Variants of a minibinder against a bacterial putative restriction endonuclease domain-containing protein

The target is a putative restriction endonuclease domain-containing protein from bacteria.

Target sequence: MIRHRFSAEDFHRMAEAGILGEDDRVELIRGEVVELSPVGKRHMAALKRLMNALFPLQQAKKALLQVQDPLRLFPDTEPQPDLALLAYRDDFYRERVPEAKDALLVVEVAETSLDHDLQVKLPLYAQAGIPEVWVVDLVREKVHVFRKPQGEGYGEAQALEDGELSVLGLKVPVKEVLP

Starting binder sequence: MTKEYAREFDRLLRSLLRRIRRLKRRLAREGSRRARLYYRFLSRLERRALRRRERQREEFEAQFGFPYYDFVNEGR

Computed backbone of the complex, before any changes:
Amino acid sequence: MIRHRFSAEDFHRMAEAGILGEDDRVELIRGEVVELSPVGKRHMAALKRLMNALFPLQQAKKALLQVQDPLRLFPDTEPQPDLALLAYRDDFYRERVPEAKDALLVVEVAETSLDHDLQVKLPLYAQAGIPEVWVVDLVREKVHVFRKPQGEGYGEAQALEDGELSVLGLKVPVKEVLP
Amino acid sequence: MTKEYAREFDRLLRSLLRRIRRLKRRLAREGSRRARLYYRFLSRLERRALRRRERQREEFEAQFGFPYYDFVNEGR
Repeated sequence: MIRHRFSAEDFHRMAEAGILGEDDRVELIRGEVVELSPVGKRHMAALKRLMNALFPLQQAKKALLQVQDPLRLFPDTEPQPDLALLAYRDDFYRERVPEAKDALLVVEVAETSLDHDLQVKLPLYAQAGIPEVWVVDLVREKVHVFRKPQGEGYGEAQALEDGELSVLGLKVPVKEVLP
Repeated sequence: MTKEYAREFDRLLRSLLRRIRRLKRRLAREGSRRARLYYRFLSRLERRALRRRERQREEFEAQFGFPYYDFVNEGR
């Protein structure tokens, strides 16, 4: 029996029909439309620092930055990560929602959302095969780095309070992205 | 709008309303704070869908001059 859940197609149809409006900050998680947590000043500042630090990859055409837009993982799951690095495309994904296979890195900035990011979203990213995830923990002032997806988890995990993050040959000081 | 578009769009709205109502019934039985917040959000979506359907009826009847609900309910 098919359970009563929303697909990504239903989600986009609701948006197109005006049922989901511009004021609805939502993501689709396992068939449920879930409201995003409000963001504070520290979250906004951390995201700006991440964008600044990672933008050279886009300038070099090594990746495209996607900020707080949908990423399709499964037919019923389309989260809205704070930032994603996507495989570079000249069309800038004009014709479709980026999918898990397009994502090189997903970054979540956590101030009040750490439990949701680690307990709900991280397992989904792993199951979808996202190769690397950063969770910027603003409360504890560290960055969690997850690599090598295996089922619903990652085979490598580390937490950095200082030193450097690395992605696509770019080095980013941890202190640069913590406001 | 075309009559074909109006019928297809009404089917979409009815399908979405049924799904929303079923999920709301499930959430009402759970009783948690999370379930109540999601129930209220879905109630907002339901009201928007009903308003959109009413707007569709108004535009259809203005354009075609006969009852919308008779048209979309044909063959039931």

All structures and binding outcomes here are computed predictions, and none has been measured.

Would Arg34Ile + Arg48Pro, in the binder's second helix, tighten or loosen the grip on the target? Arg34 has no steady partner, while Arg48 hydrogen-bonds to the backbone of target Ile19 and forms a salt bridge with Asp24. Loosen it greatly, the prediction says, leaving no credible bound arrangement. Proline cannot make those bonds and probably disrupts the helix, though neither edit is tested alone.

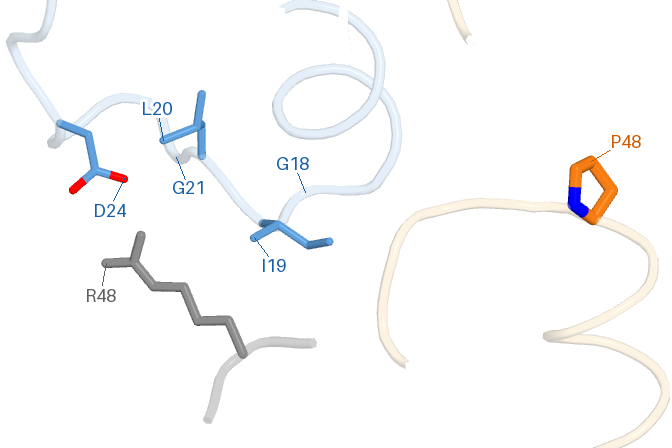
Arg48Pro overlaid on the earlier design's pose, with the old side chain gray, the new one orange, and target residues including Ile19 and Asp24 blue. Here and below, any dashes link polar atoms that lie close in one sampled model; the text follows the consensus of the predictions, so the two can differ.

How would you describe the impact of Leu12Trp, in the first helix, where leucine rests against target Arg13? Strongly positive, by prediction, and this variant becomes the parent sequence for further edits. Tryptophan hydrogen-bonds to target Asp10 and lies against Arg13, Met14 and Ile19. Its broad ring and NH group seem to suit this partly greasy, partly polar patch. Among other gains, binder Glu8 forms a salt bridge with target Arg13.

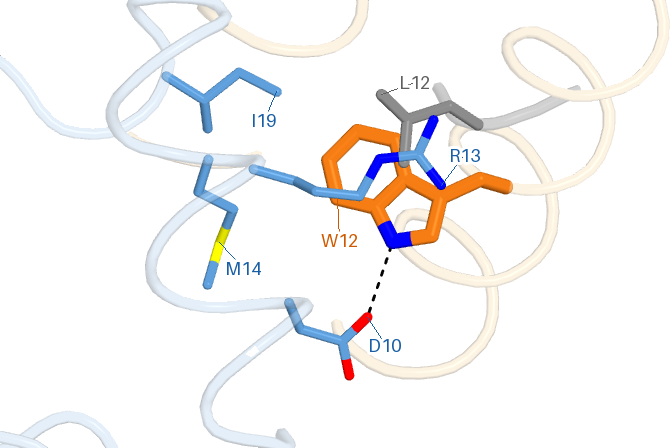
Leu12Trp with target Asp10, Arg13, Met14 and Ile19.

Is Arg22Tyr, at a first-helix position currently without a steady partner, harmful or helpful to the complex? Neither; it is predicted to be roughly neutral. Tyrosine leans on target His4, but that contact apparently adds little.

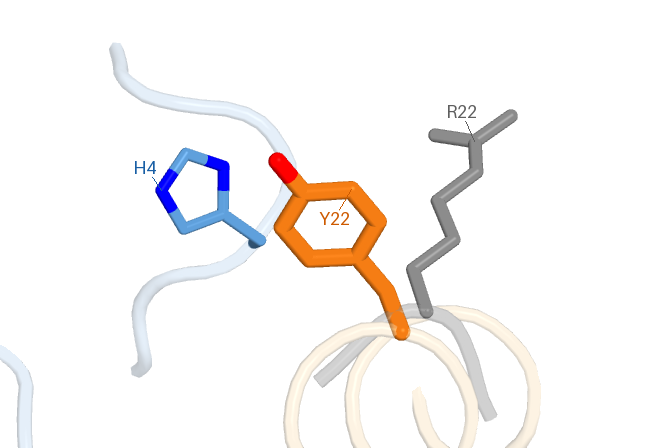
Arg22Tyr with target His4.

Would Arg22Thr, shortening that same unengaged side chain, tighten or loosen the modelled grip? Neither, likely. Threonine also meets target His4, while binder Arg19 reaches target Arg3 and binder Arg26 hydrogen-bonds to target His4. Extra contacts need not make a better design.

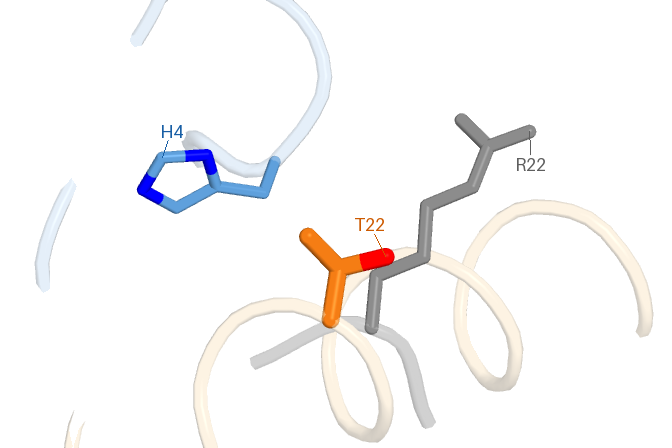
Arg22Thr with target His4.

What impact would you expect from Phe41Leu, in the second helix, where the ring lies against target Val26, Val33 and Glu35? A positive one, as computed, so Leu41 joins Trp12 in the parent sequence. Leucine keeps the Val33 contact, and binder Leu42 now reaches target Phe6. Perhaps the smaller side chain lets the helix settle more comfortably.

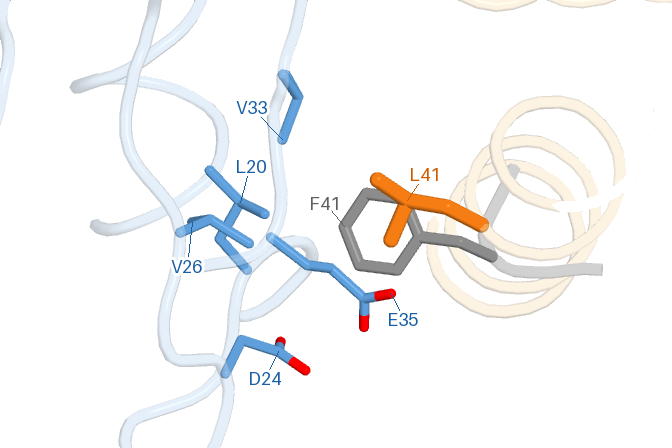
Phe41Leu with target residues including Val26, Val33 and Glu35.

Is Arg22Ala harmful or helpful, now that Arg22 touches target His4 and sits near the similarly charged target Arg3? Neither, in the prediction. Alanine still touches His4, and removing the positive charge brings no evident benefit, suggesting that any repulsion is mild.

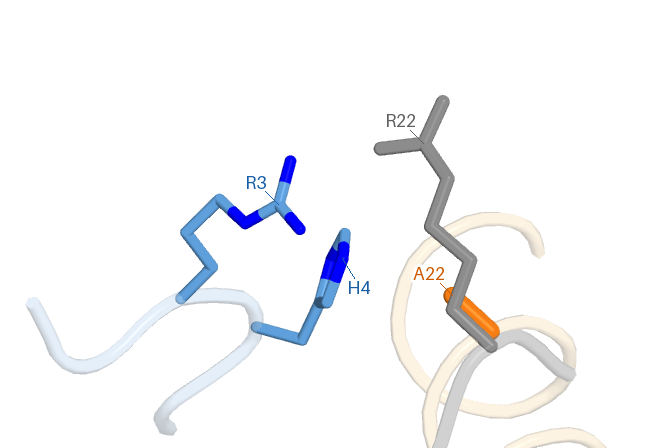
Arg22Ala with target Arg3 and His4.

Would Ile20Arg + Leu45His tighten or loosen the grip? Ile20, in the first helix, contacts target Phe6, and Leu45, in the second, contacts target Ile19 and Leu20. The predicted grip loosens drastically, and no reliable placement emerges. Charged or polar groups are probably costly to bury against these hydrophobic residues, but either edit could be responsible.

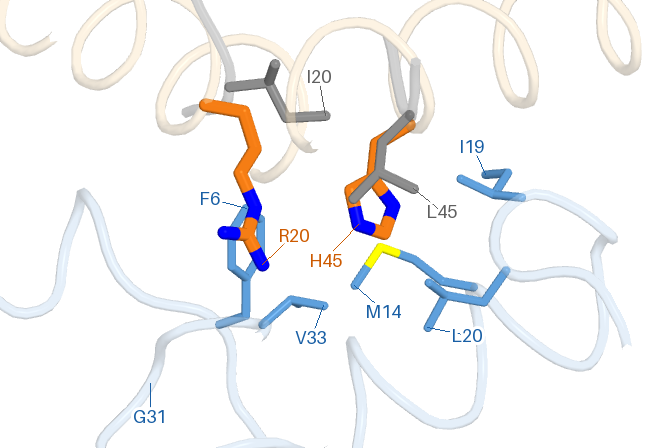
Ile20Arg + Leu45His overlaid on the parent's pose, with target residues including Phe6, Ile19 and Leu20.

How would you describe the impact of Arg26Glu, a charge reversal at a first-helix position with no lasting target contact? Negligible, the calculation suggests. Glutamate finds no steady partner either, which may explain the indifference, although binder Arg22 gains a hydrogen bond to target His4.

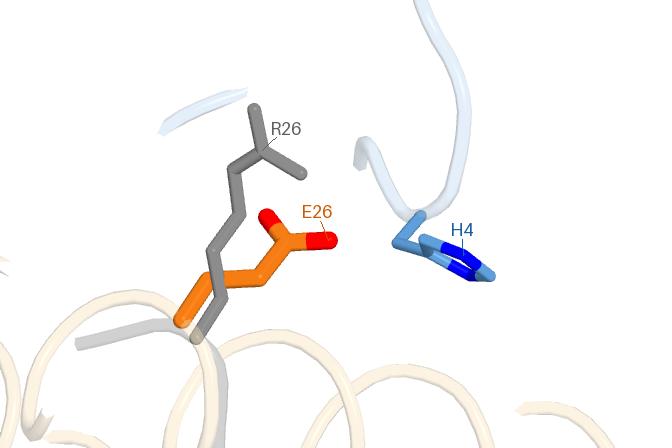
Arg26Glu with target His4.

Is Trp12Leu harmful or helpful, where tryptophan bonds to target Asp10 and covers Arg13, Met14 and Ile19? Very harmful to the predicted complex. Leucine retains only the Arg13 contact, so the ring's reach and hydrogen bond appear to matter with binder Leu41 in place too.

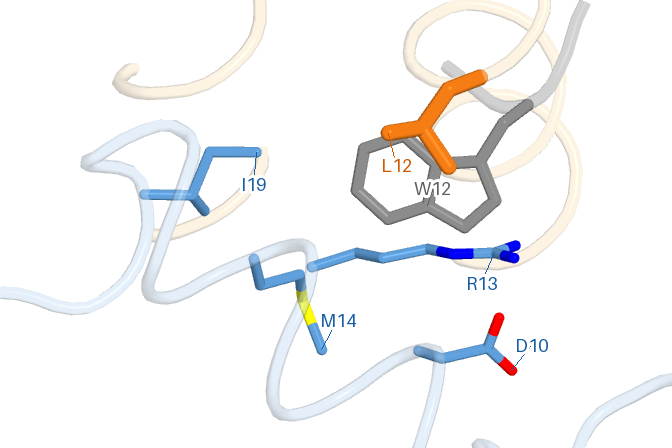
Trp12Leu with target Asp10, Arg13, Met14 and Ile19.

Would Asn73Asp, in the third helix and away from the target, tighten or loosen the grip? Neither, as modelled. Aspartate also stays out of contact, presumably too distant for its charge to matter.

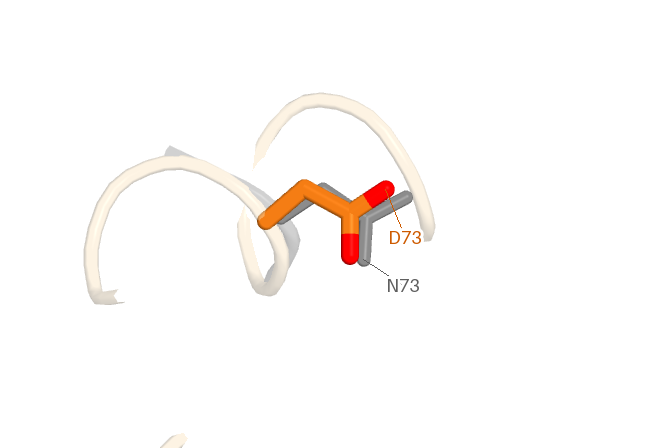
Asn73Asp, with no target residue near enough to draw.

What impact does Arg22Thr have in the present parent sequence, where arginine lies against target His4 and near Arg3? Most likely a negligible one on predicted binding. Threonine preserves the His4 contact, which evidently does not require a long, charged side chain.

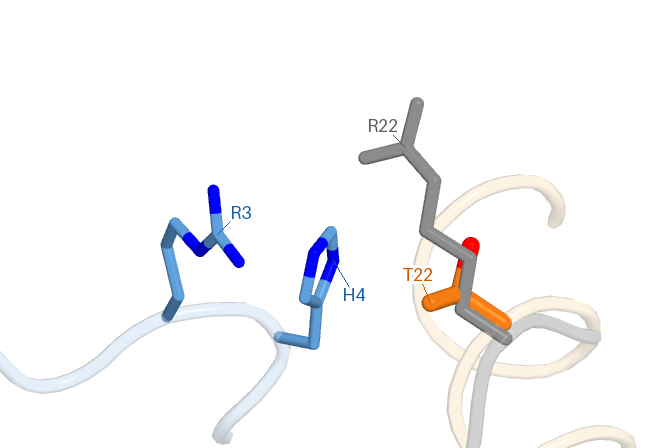
Arg22Thr with target Arg3 and His4.

Is Trp12Val + Arg48Tyr harmful or helpful? Trp12 spans target Asp10, Arg13, Met14 and Ile19, while Arg48 engages both backbone and side chain of target Ile19 and pairs with Asp24. Severely harmful, by prediction, with no convincing docked structure. Valine lacks tryptophan's reach and tyrosine lacks arginine's charge, so both helices may lose an anchor, though their shares cannot be separated.

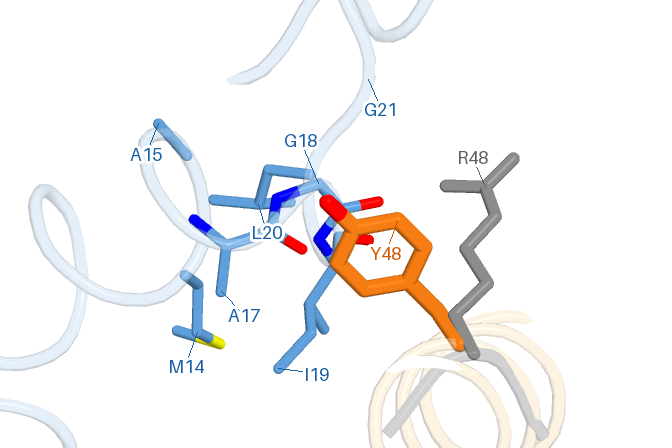
Arg48Tyr overlaid on the parent's pose, with target residues including Gly18, Ile19 and Leu20.

Would Leu23Glu tighten or loosen the grip, given that this first-helix leucine rests on target His4 and Phe6? Neither, according to the model. Glutamate only grazes His4 and gives up Phe6; the contacts do not explain why that costs so little.

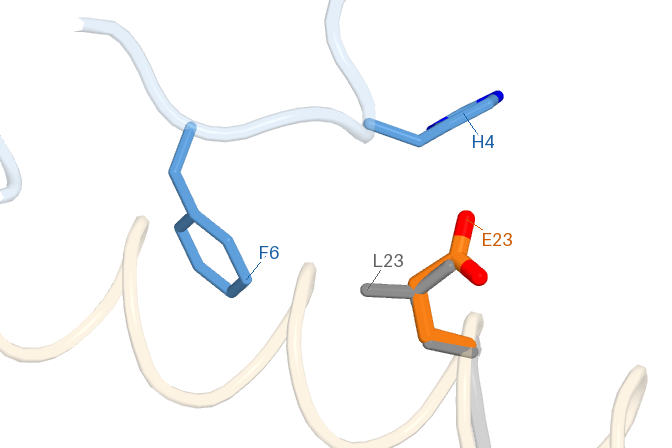
Leu23Glu with target His4 and Phe6.

How would you describe the impact of Trp12Gln, which puts an amide where the ring meets target Asp10, Arg13, Met14 and Ile19? Strongly negative, as computed. Glutamine merely brushes Arg13, suggesting that a hydrogen-bond donor without the broad ring is insufficient. Binder Arg52 gains a bond to the backbone of target Ala17, but binder Arg19 and Arg44 lose their links to target Arg5 and Asp24, respectively.

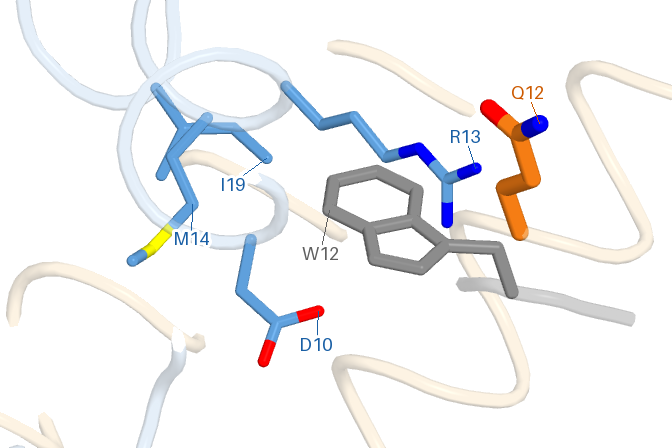
Trp12Gln with target Asp10, Arg13, Met14 and Ile19.

Is Leu23Thr, replacing the leucine against target His4 and Phe6, harmful or helpful? Neither; predicted binding is about the same. Threonine hydrogen-bonds to the His4 backbone but leaves Phe6, and binder Arg44 loses its salt bridge to target Asp24. The gain and losses may cancel.

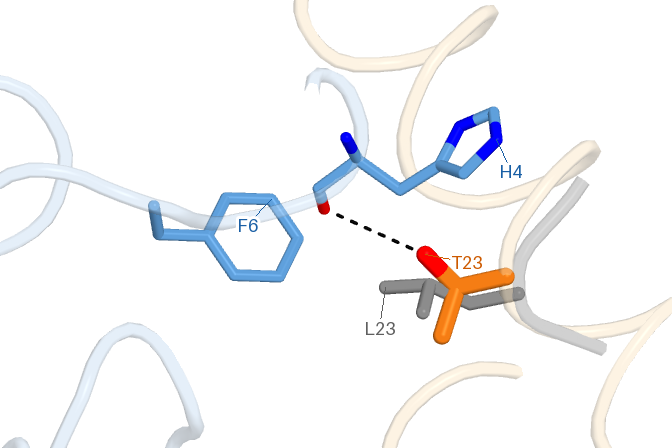
Leu23Thr with target His4 and Phe6.

Would Arg22Gln + Arg52Trp tighten or loosen the grip? Arg22 sits against target His4 near Arg3, and Arg52, in the second helix, touches target Ala17. Loosen it, the prediction says. Gln22 has no steady partner, and Trp52 reaches only Ala17 despite its bulk. The tolerance of position 22 casts suspicion on Arg52Trp, but neither edit is isolated.

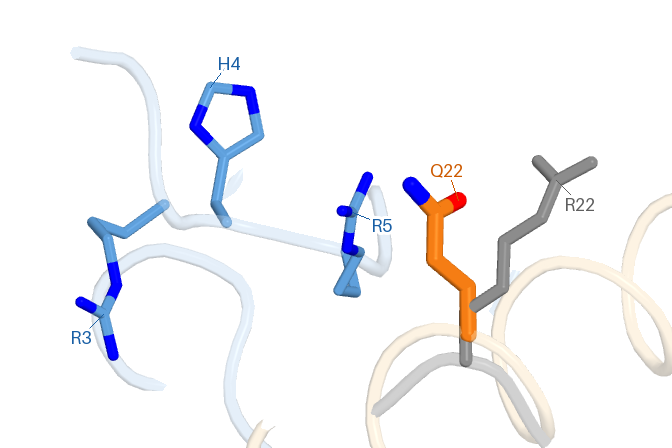
Arg22Gln with target Arg3, His4 and Arg5.

What impact would you expect from Arg22Ala + Leu23Gln, where both old residues touch target His4 and the leucine also meets Phe6? A positive one, by prediction, and both edits enter the parent sequence. Ala22 stays against target His4, while Gln23 hydrogen-bonds to that residue's backbone and rests on both His4 and Phe6. Binder Arg44 and Leu45 lose contact with target Asp24 and Leu20, respectively. Since Arg22Ala alone is neutral, glutamine probably supplies the gain, at least beside alanine. It combines leucine's packing with threonine's hydrogen bond, whereas glutamate offers neither.

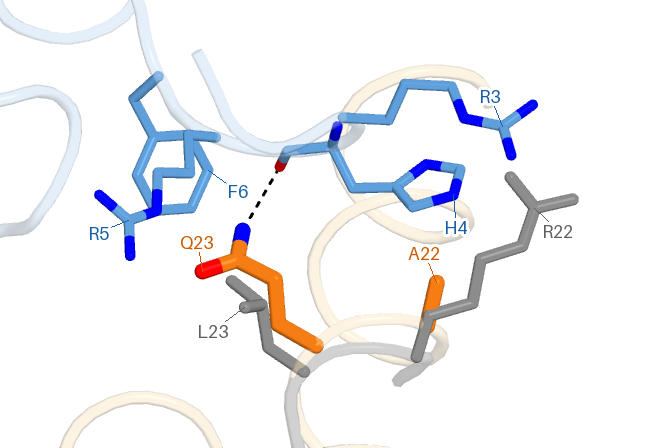
Arg22Ala + Leu23Gln with target Arg3, His4, Arg5 and Phe6.

The best design overall carries Leu12Trp + Arg22Ala + Leu23Gln + Phe41Leu. It has a confidently modelled interface and is predicted to bind far better than the start.

Final binder sequence: MTKEYAREFDRWLRSLLRRIRAQKRRLAREGSRRARLYYRLLSRLERRALRRRERQREEFEAQFGFPYYDFVNEGR

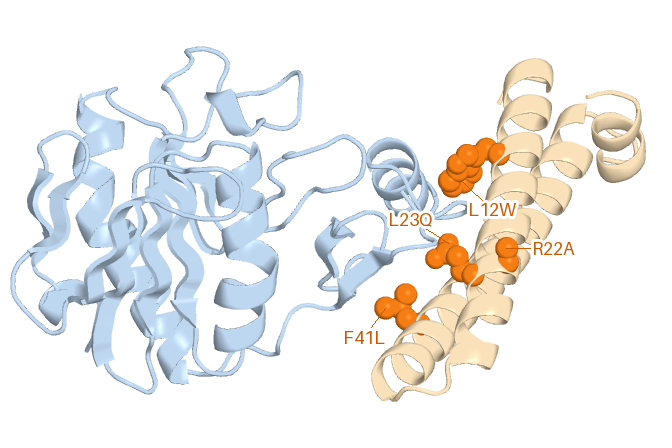
The final complex, with the target pale blue, the binder pale orange, and side chains that differ from the start as orange spheres.

What does this target want from a binder? The predictions favor, above all, tryptophan at binder position 12, bonding to target Asp10 and covering Arg13, Met14 and Ile19. They also favor glutamine at binder position 23 against target His4 and Phe6, and leucine over phenylalanine at binder position 41 beside target Val33. Around these, hydrophobic binder residues Leu16, Ile20, Leu42 and Leu45 cover target Phe6, Met14 and Ile19, while binder Arg19, Arg44 and Arg48 pair with target Asp10, Glu35 and Asp24, respectively.

Binder positions 22, 26 and 73 tolerate the single edits tried. The predictions argue against smaller side chains at position 12 and, less certainly because the edits come in pairs, against charged or polar residues at 20 and 45, proline or tyrosine at 48, and tryptophan at 52.